Biochemist: Our target is a GCN5-related N-acetyltransferase from Ilyobacter, possibly just one domain of it. Enzymes of this family move acetyl groups from acetyl-CoA onto other molecules. The binder is an 82-residue minibinder.
Target sequence: MIVRLGKIEDVEGIKNLYKNAAYEGSGLPILKNEITREYVEGFVKKAIDSGIIVVAEVEGKIIGELHGCRENFYLFDHVISDINIAVLREYRGMGLGKSLFKYFFKKVNKMKDIMRLEVLVRESNPRAIYFYEKVGFIKEGRLRGRIKNFRDELESDIMMGWVKI
Starting binder: SAPDDARLRAYLKRVAAKSPIVDEDEKNDFIALAHELYGGNASREALQRAFKVFADGILKPGPDLEAVYDRIVRLVREVAAQ

Predicted structure:
């Protein structure tokens, strides 16, 4: 098991990971049938080109993924946003999320022009909120009714920010 | 040499102390250190296999870390002698 930077050859493995990880209560803001190769290839390319993408693998199998994308406009180009994490269900409880973020932060710290990270966390997911607080994120706002749950009910997201000082 | 073995062992202890799950930078640093200590004739591929043995060894529940370090030092010396 090793954590490394993602590469374009990982697209199919990441797609398979996301299809496994997308279920009710997973925290992923996407349905299984919305996880297409084009969707995955799109965010992988964007994260490679201007952001960060990290994967965990065992014998070539992608078992975890974490990425964030840089903002395109100059006034926001110090920001990595659209941060998403997925871990294969069978590999949960092993600290894999922590290891993915450890490597992600290691790479962020080498990017002199990145000063801010942004995550959106579903309010109903206190474990994820606690995790982000432990790694240095701060709650910055509540986005009322931002996402639908699997029952088509509105739920709120918590905006959390990390600022390099 | 014994000082070289001690340096490699100390590196492996530092990696294991940080996390049971290794990263690619740690693998690349291991390879670079092995080349510095034992010469550059060991293939990158052989050293990658040695590092995989290390990574698997520290990930096991209740690992004997001292035995893992000793095993890896021996593997690196063997690979470097080829």
């Amino acid at each position: 098991m090793i954590v490394r930077l993602g590469k374009i050859e990982d697209v199919e493995g990441i797609k398979n990971l996301y299809k496994n990880a997308a279920y009710e209560g997973s925290g992923l803001p996407i349905l299984k049938n919305e996880i297409t190769r084009e969707y995955v290839e799109g965010f992988v390319k964007k994260a490679i080109d201007s952001g960060i993408i990290v994967v965990a693998e065992v014998e070539g199998k992608i078992i975890g993924e974490l990425h964030g994308c840089r903002e395109n406009f100059y006034l926001f180009d110090h920001v990595i946003s659209d941060i998403n994490i997925a871990v294969l269900r069978e590999y949960r409880g092993m600290g894999l999320g922590k290891s993915l973020f450890k490597y992600f932060f290691k790479k962020v710290n080498k990017m002199k022009d990145i000063m801010r990270l942004e995550v959106l966390v579903r309010e109903s997911n206190p474990r994820a909120i606690y995790f982000y607080e432990k790694v240095g994120f701060i709650k910055e706002g509540r986005l009322r009714g931002r996402i639908k749950n699997f029952r088509d009910e509105l739920e709120s997201d918590i905006m959390m920010g990390w600022v390099k000082i | 040499s014994a000082p070289d073995d001690a340096r490699l062992r100390a590196y492996l202890k530092r990696v294991a102390a940080k996390s049971p799950i290794v990263d690619e930078d740690e693998k690349n640093d291991f390879i670079a250190l092995a080349h510095e200590l034992y010469g550059g004739n060991a293939s990158r591929e052989a050293l990658q296999r040695a590092f995989k043995v290390f990574a698997d060894g520290i990930l096991k529940p209740g690992p004997d870390l001292e035995a893992v370090y000793d095993r890896i030092v021996r593997l690196v010396r063997e690979v470097a002698a080829q």
Where on the target does the binder sit?

Structural biologist: On an edge made of the target's first strand (M1 to L5), the nearby E57, V58 and E59, and a helix running from L96 past S99 and Y103 to the lysines K106, K107 and K110. So the site offers greasy patches, exposed backbone and a strongly basic stretch. All of this, poses and binding alike, comes from computer prediction; no experiment has tested it.

Biochemist: And what does the starting binder put there?

Structural biologist: I21, in a loop, packs on the target's M1, L96 and S99. Next to it, D23 and D25 form salt bridges with the target's lysines, and the backbones of V22 and E24 hydrogen-bond with V3. From helix 3, K52 pairs with E59 and L59 packs on M1. This is our first baseline.

Biochemist: Take P3A first. P3 is in helix 1.

Structural biologist: It is predicted to be tolerated, with no real change, so the baseline stays. Neither the proline nor the alanine has a steady contact with the target, which probably explains the indifference. D25 loses its packing on K106, at no visible cost.

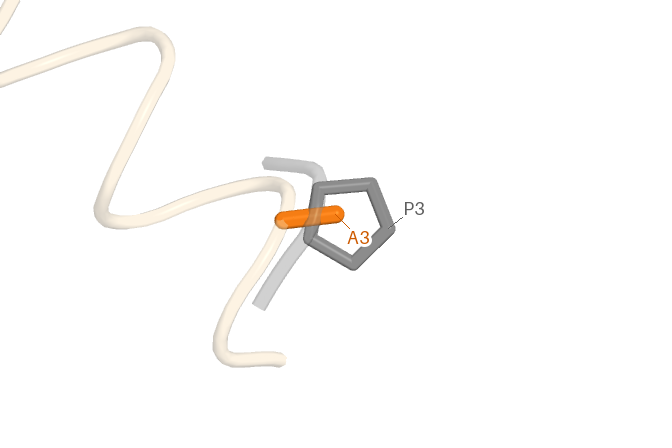
Close-up of P3A, with the old side chain in gray and the new one in orange; no target residue (blue) is close enough to be drawn. In every panel, a dashed line is a polar contact in that particular model; the description keeps to bonds found in a majority of the models.

Biochemist: Next, K27M+A55G. K27 is in helix 2, resting on the target's I2; A55 is in helix 3, without a steady contact.

Structural biologist: Predicted affinity hardly moves, and the baseline is kept. M27 packs on I2 just as K27 did, and G55 touches the target no more than A55. With the contacts unchanged, a flat result is unsurprising.

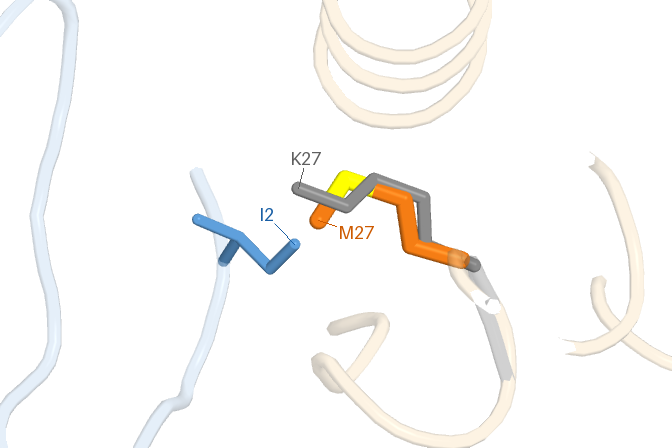
Close-up of K27M, with I2 of the target.

Biochemist: What about I21Q, in the loop against M1, L96 and S99?

Structural biologist: This variant is a far poorer predicted binder, and it is dropped. The model no longer places the binder with any confidence, so Q21 has no contacts worth reading. A likely reason is that a polar amide suits this greasy pocket less well than isoleucine.

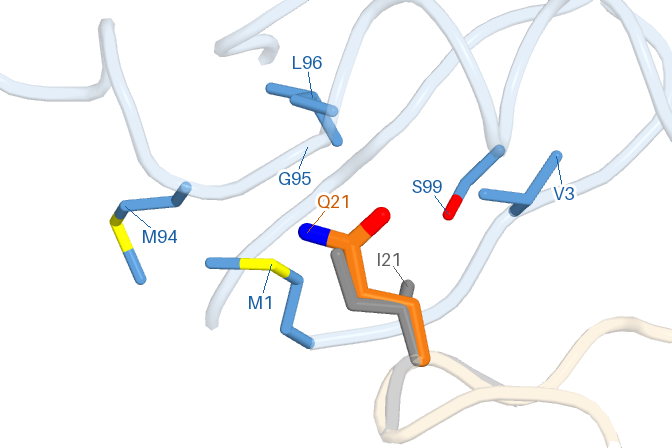
Close-up of I21Q, the variant laid onto the earlier design's pose, with M1, V3, M94, G95, L96 and S99 of the target.

Biochemist: K27M again, this time as K27M+L59S. L59 is the helix 3 residue packed on M1.

Structural biologist: Predicted affinity rises sharply, and the pair becomes the new baseline. M27 keeps its hold on I2. S59 still packs on M1 and adds a side-chain hydrogen bond to that residue's backbone, something leucine cannot do. Elsewhere, V22 gains a backbone hydrogen bond with M1, E24 reaches the backbone of L5, and F51 now packs on I2. The substitutions came together, so neither can claim the gain alone.

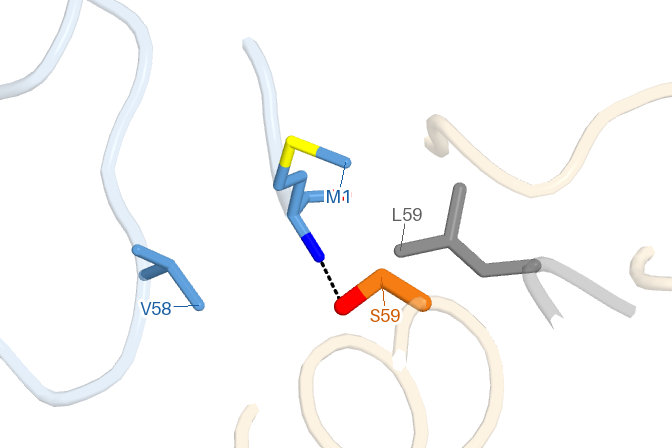
Close-up of L59S, with M1 and V58 of the target.

Biochemist: On that baseline, I21V+E24W. E24 starts helix 2, packing on R4 and bonding to the backbones of V3 and L5.

Structural biologist: The pair is predicted to be severely damaging, so the baseline holds. No reliable pose remains. Tryptophan lacks the negative charge that E24 sets beside R4, which may matter, but valine is also smaller than isoleucine, and the two effects can't be separated.

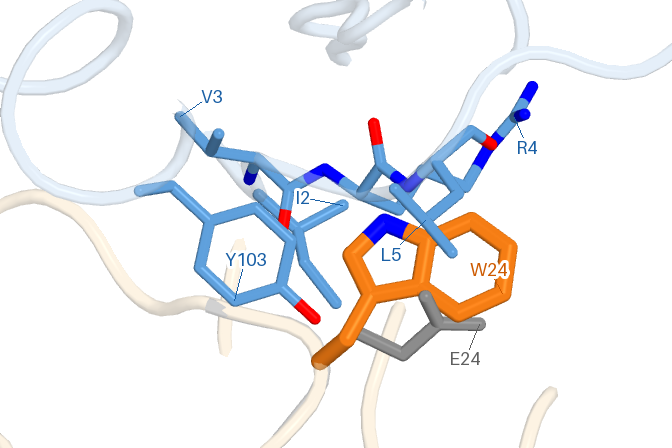
Close-up of E24W, the variant laid onto the earlier design's pose, with I2, V3, R4, L5 and Y103 of the target.

Biochemist: Then E24P+M27R, both in helix 2.

Structural biologist: The modelled interface deteriorates badly, and the variant is set aside. The placement is again unreliable. P24, like W24, has no acid to offer R4; R27 swaps a greasy side chain for a charged one. Either could contribute.

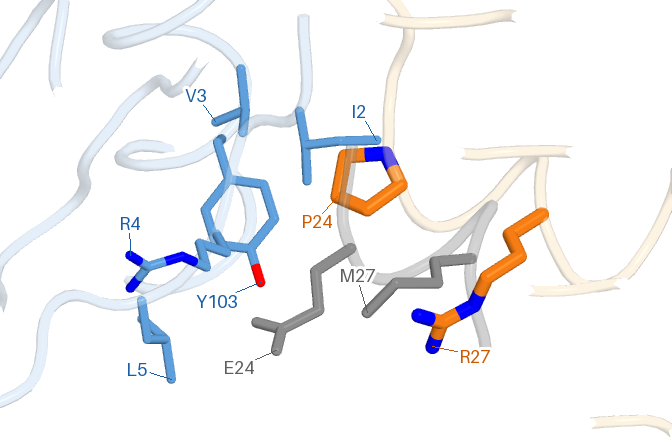
Close-up of E24P and M27R, with I2, V3, R4, L5 and Y103 of the target.

Biochemist: Over to helix 3, with F51P+D56N. F51 packs on I2, and D56 hydrogen-bonds to the backbone of E59.

Structural biologist: A much poorer predicted binder; the baseline is unchanged. Neither new residue has a dependable position. Proline tends to disrupt helices and gives up the aromatic ring, but the asparagine came with it, so the blame stays shared.

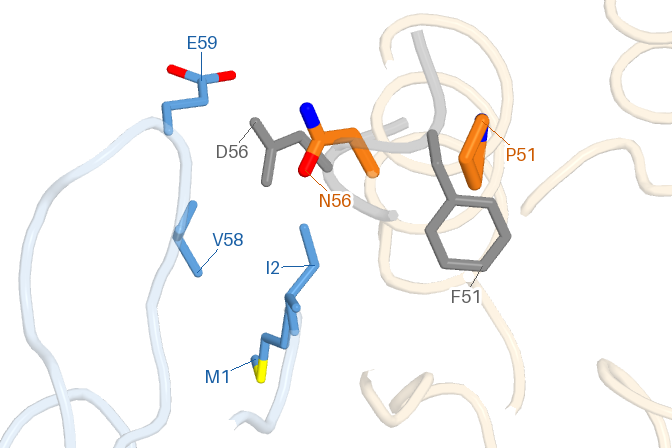
Close-up of F51P and D56N, with M1, I2, V58 and E59 of the target.

Biochemist: A55G comes back, now by itself. In this baseline the backbone of A55 hydrogen-bonds with M1.

Structural biologist: It is predicted to be advantageous, a plain gain, and it joins the baseline. G55 keeps that backbone bond, while neighbouring D56 picks up a side-chain hydrogen bond to the backbone of M1. Glycine's smaller size may let the helix sit more comfortably here, though the contacts don't prove it.

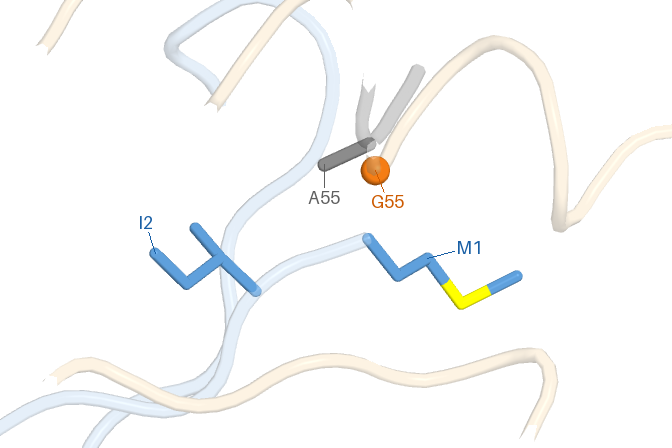
Close-up of A55G, with M1 and I2 of the target.

Biochemist: D23K reverses a charge in the loop. D23 packs on V3 and Y103 and pairs with K106.

Structural biologist: Predicted affinity falls steeply, and D23 stays. K23 still packs on Y103, but the contact with V3 and the salt bridge are gone. A lysine facing the target's K106 probably repels it.

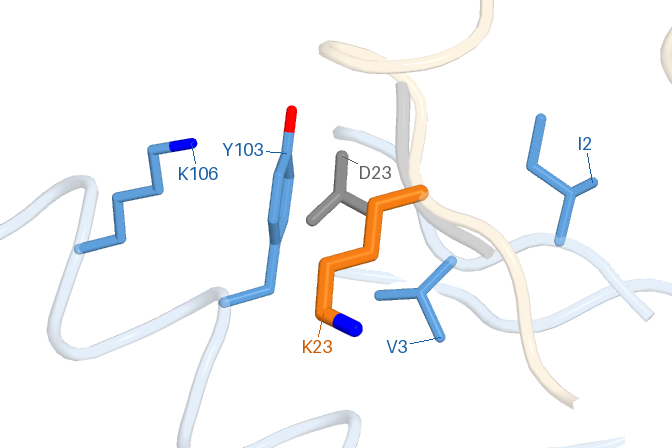
Close-up of D23K, with I2, V3, Y103 and K106 of the target.

Biochemist: S19E+I21R, also in the loop. S19 only grazes S99.

Structural biologist: This is predicted to be highly damaging, and it goes no further. The model finds no convincing pose. I21 had the larger contact to lose, and a charged arginine is a poor match for a greasy patch, but S19E can't be cleared.

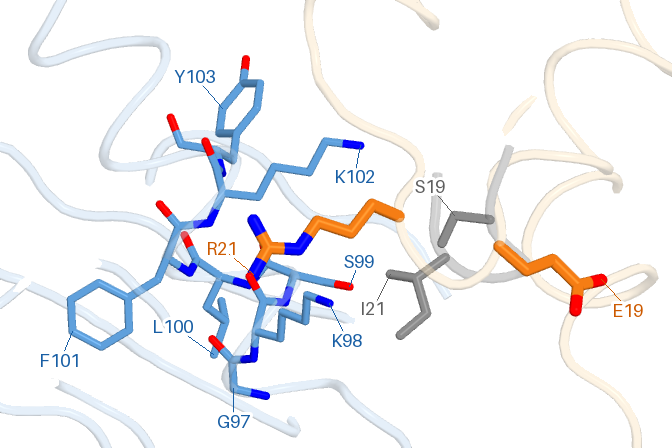
Close-up of S19E and I21R, the variant laid onto the earlier design's pose, with G97, K98, S99, L100, F101, K102 and Y103 of the target.

Biochemist: F51N, with D56 left alone?

Structural biologist: Far worse in the predictions, so F51 is retained. N51 has no trustworthy placement. Here the substitution stands by itself, and the likely reason is the loss of a large, greasy ring against I2.

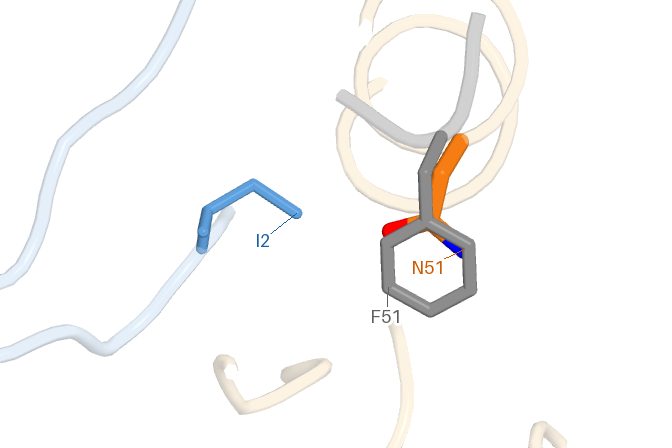
Close-up of F51N, with I2 of the target.

Biochemist: M27W keeps position 27 greasy but makes it much bulkier.

Structural biologist: The modelled interface deteriorates heavily, and M27 remains. Yet W27 still packs on I2 and even adds R4, so the contacts don't explain the drop. Tryptophan's bulk may strain the fit.

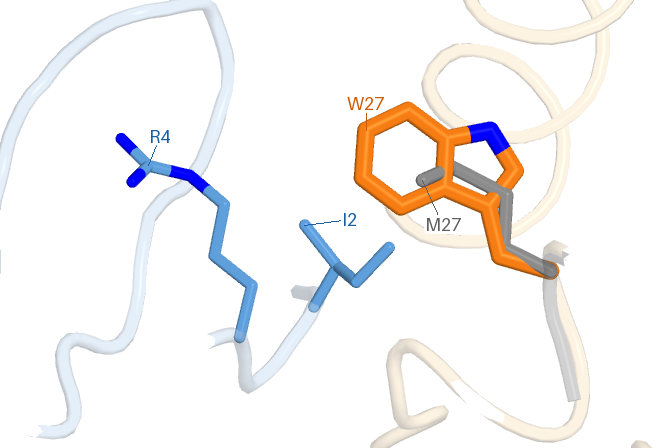
Close-up of M27W, with I2 and R4 of the target.

Biochemist: M27L+S59Y puts a large aromatic residue where the serine sits.

Structural biologist: A far poorer predicted binder, so the baseline stands. L27 still packs on I2. Y59 touches more of the target, namely M1, V58, Y91 and M94, but the hydrogen bond to the backbone of M1 is lost. Perhaps that bond outweighs the extra surface, though M27L clouds the reading.

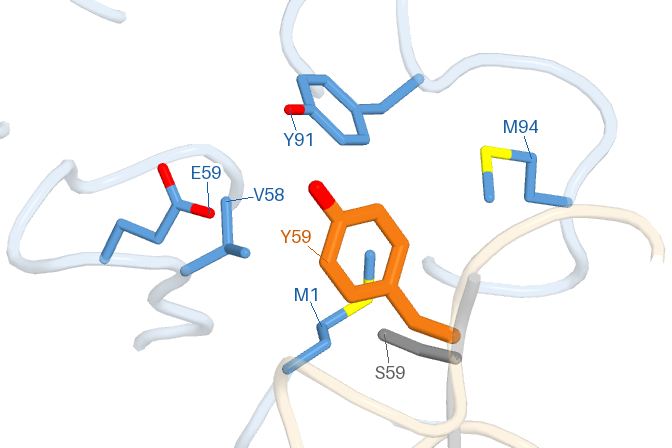
Close-up of S59Y, with M1, V58, E59, Y91 and M94 of the target.

Biochemist: D56N now stands alone. D56 bonds to the backbones of M1 and E59 and packs on V58 and E59.

Structural biologist: It is predicted to be very damaging, and D56 is kept. N56 holds on to M1 but loses V58 and E59, and S59 loses its contacts with M1 as well. The swap is nearly the same size, so the missing negative charge is the likeliest culprit.

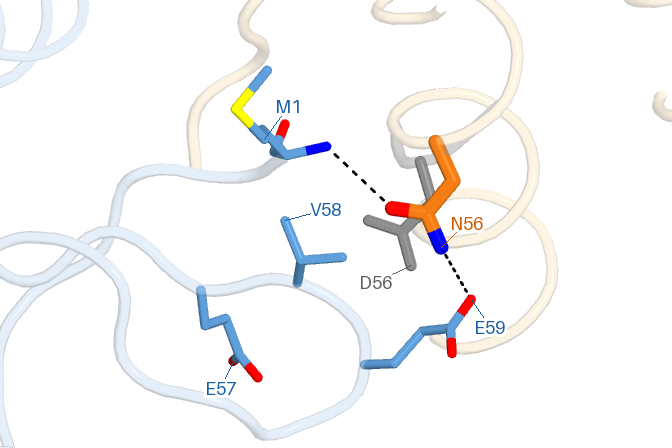
Close-up of D56N, with M1, E57, V58 and E59 of the target.

Biochemist: E24K+K52D flips two charges. K52 pairs with the target's E57, though it also lies near R4.

Structural biologist: Predicted affinity drops drastically, and the baseline survives. No confident placement is left for either residue. K24 would set like charge beside R4, and D52 would do the same beside E57, so both may hurt.

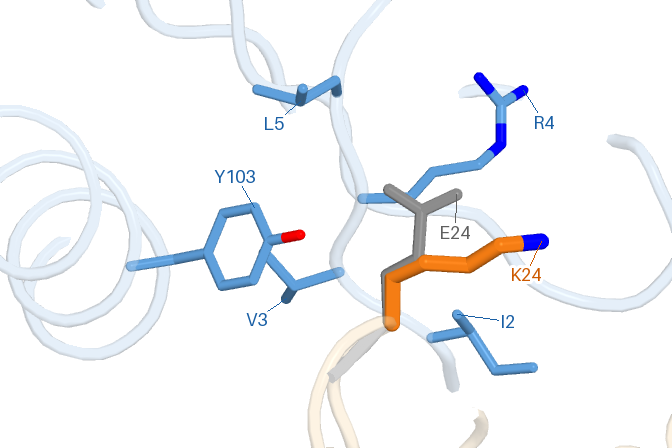
Close-up of E24K, with I2, V3, R4, L5 and Y103 of the target.

Biochemist: So which design comes out best?

Structural biologist: The one carrying K27M+A55G+L59S. It is a far better predicted binder than the start, with a confidently modelled interface.
Best design: SAPDDARLRAYLKRVAAKSPIVDEDEMNDFIALAHELYGGNASREALQRAFKVFGDGISKPGPDLEAVYDRIVRLVREVAAQ

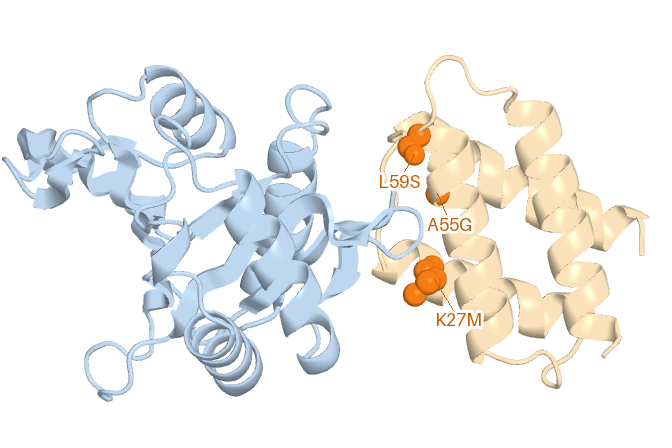
The whole final complex, with the target in pale blue, the binder in pale orange and the side chains that differ from the start as orange spheres.

Biochemist: What, then, does this target want from a binder?

Structural biologist: The predictions favor a greasy residue at 21, where isoleucine fits M1 and L96; glutamine alone fails, and valine and arginine fail in company. They favor an aromatic at 51 against I2. Position 27 accepts lysine or methionine, but not tryptophan; leucine and arginine were only seen in failing pairs.

Acids matter at 23, facing K106, and at 56, near M1 and E59. Position 24 probably wants one too, beside R4, though every change there had a partner. D25 bridges K106 and K107 but was never varied. K52 looks useful opposite E57, again without an isolated test.

At 55, glycine helps in the improved baseline, yet showed no benefit when paired with K27M in the starting design. At 59, a small polar serine that can bond to the backbone of M1 looks better than leucine or tyrosine, with the caution that position 27 changed each time. Above all, avoid positive charge facing the target's lysines, polar residues in its greasy patches, and bulk added merely to gain contacts.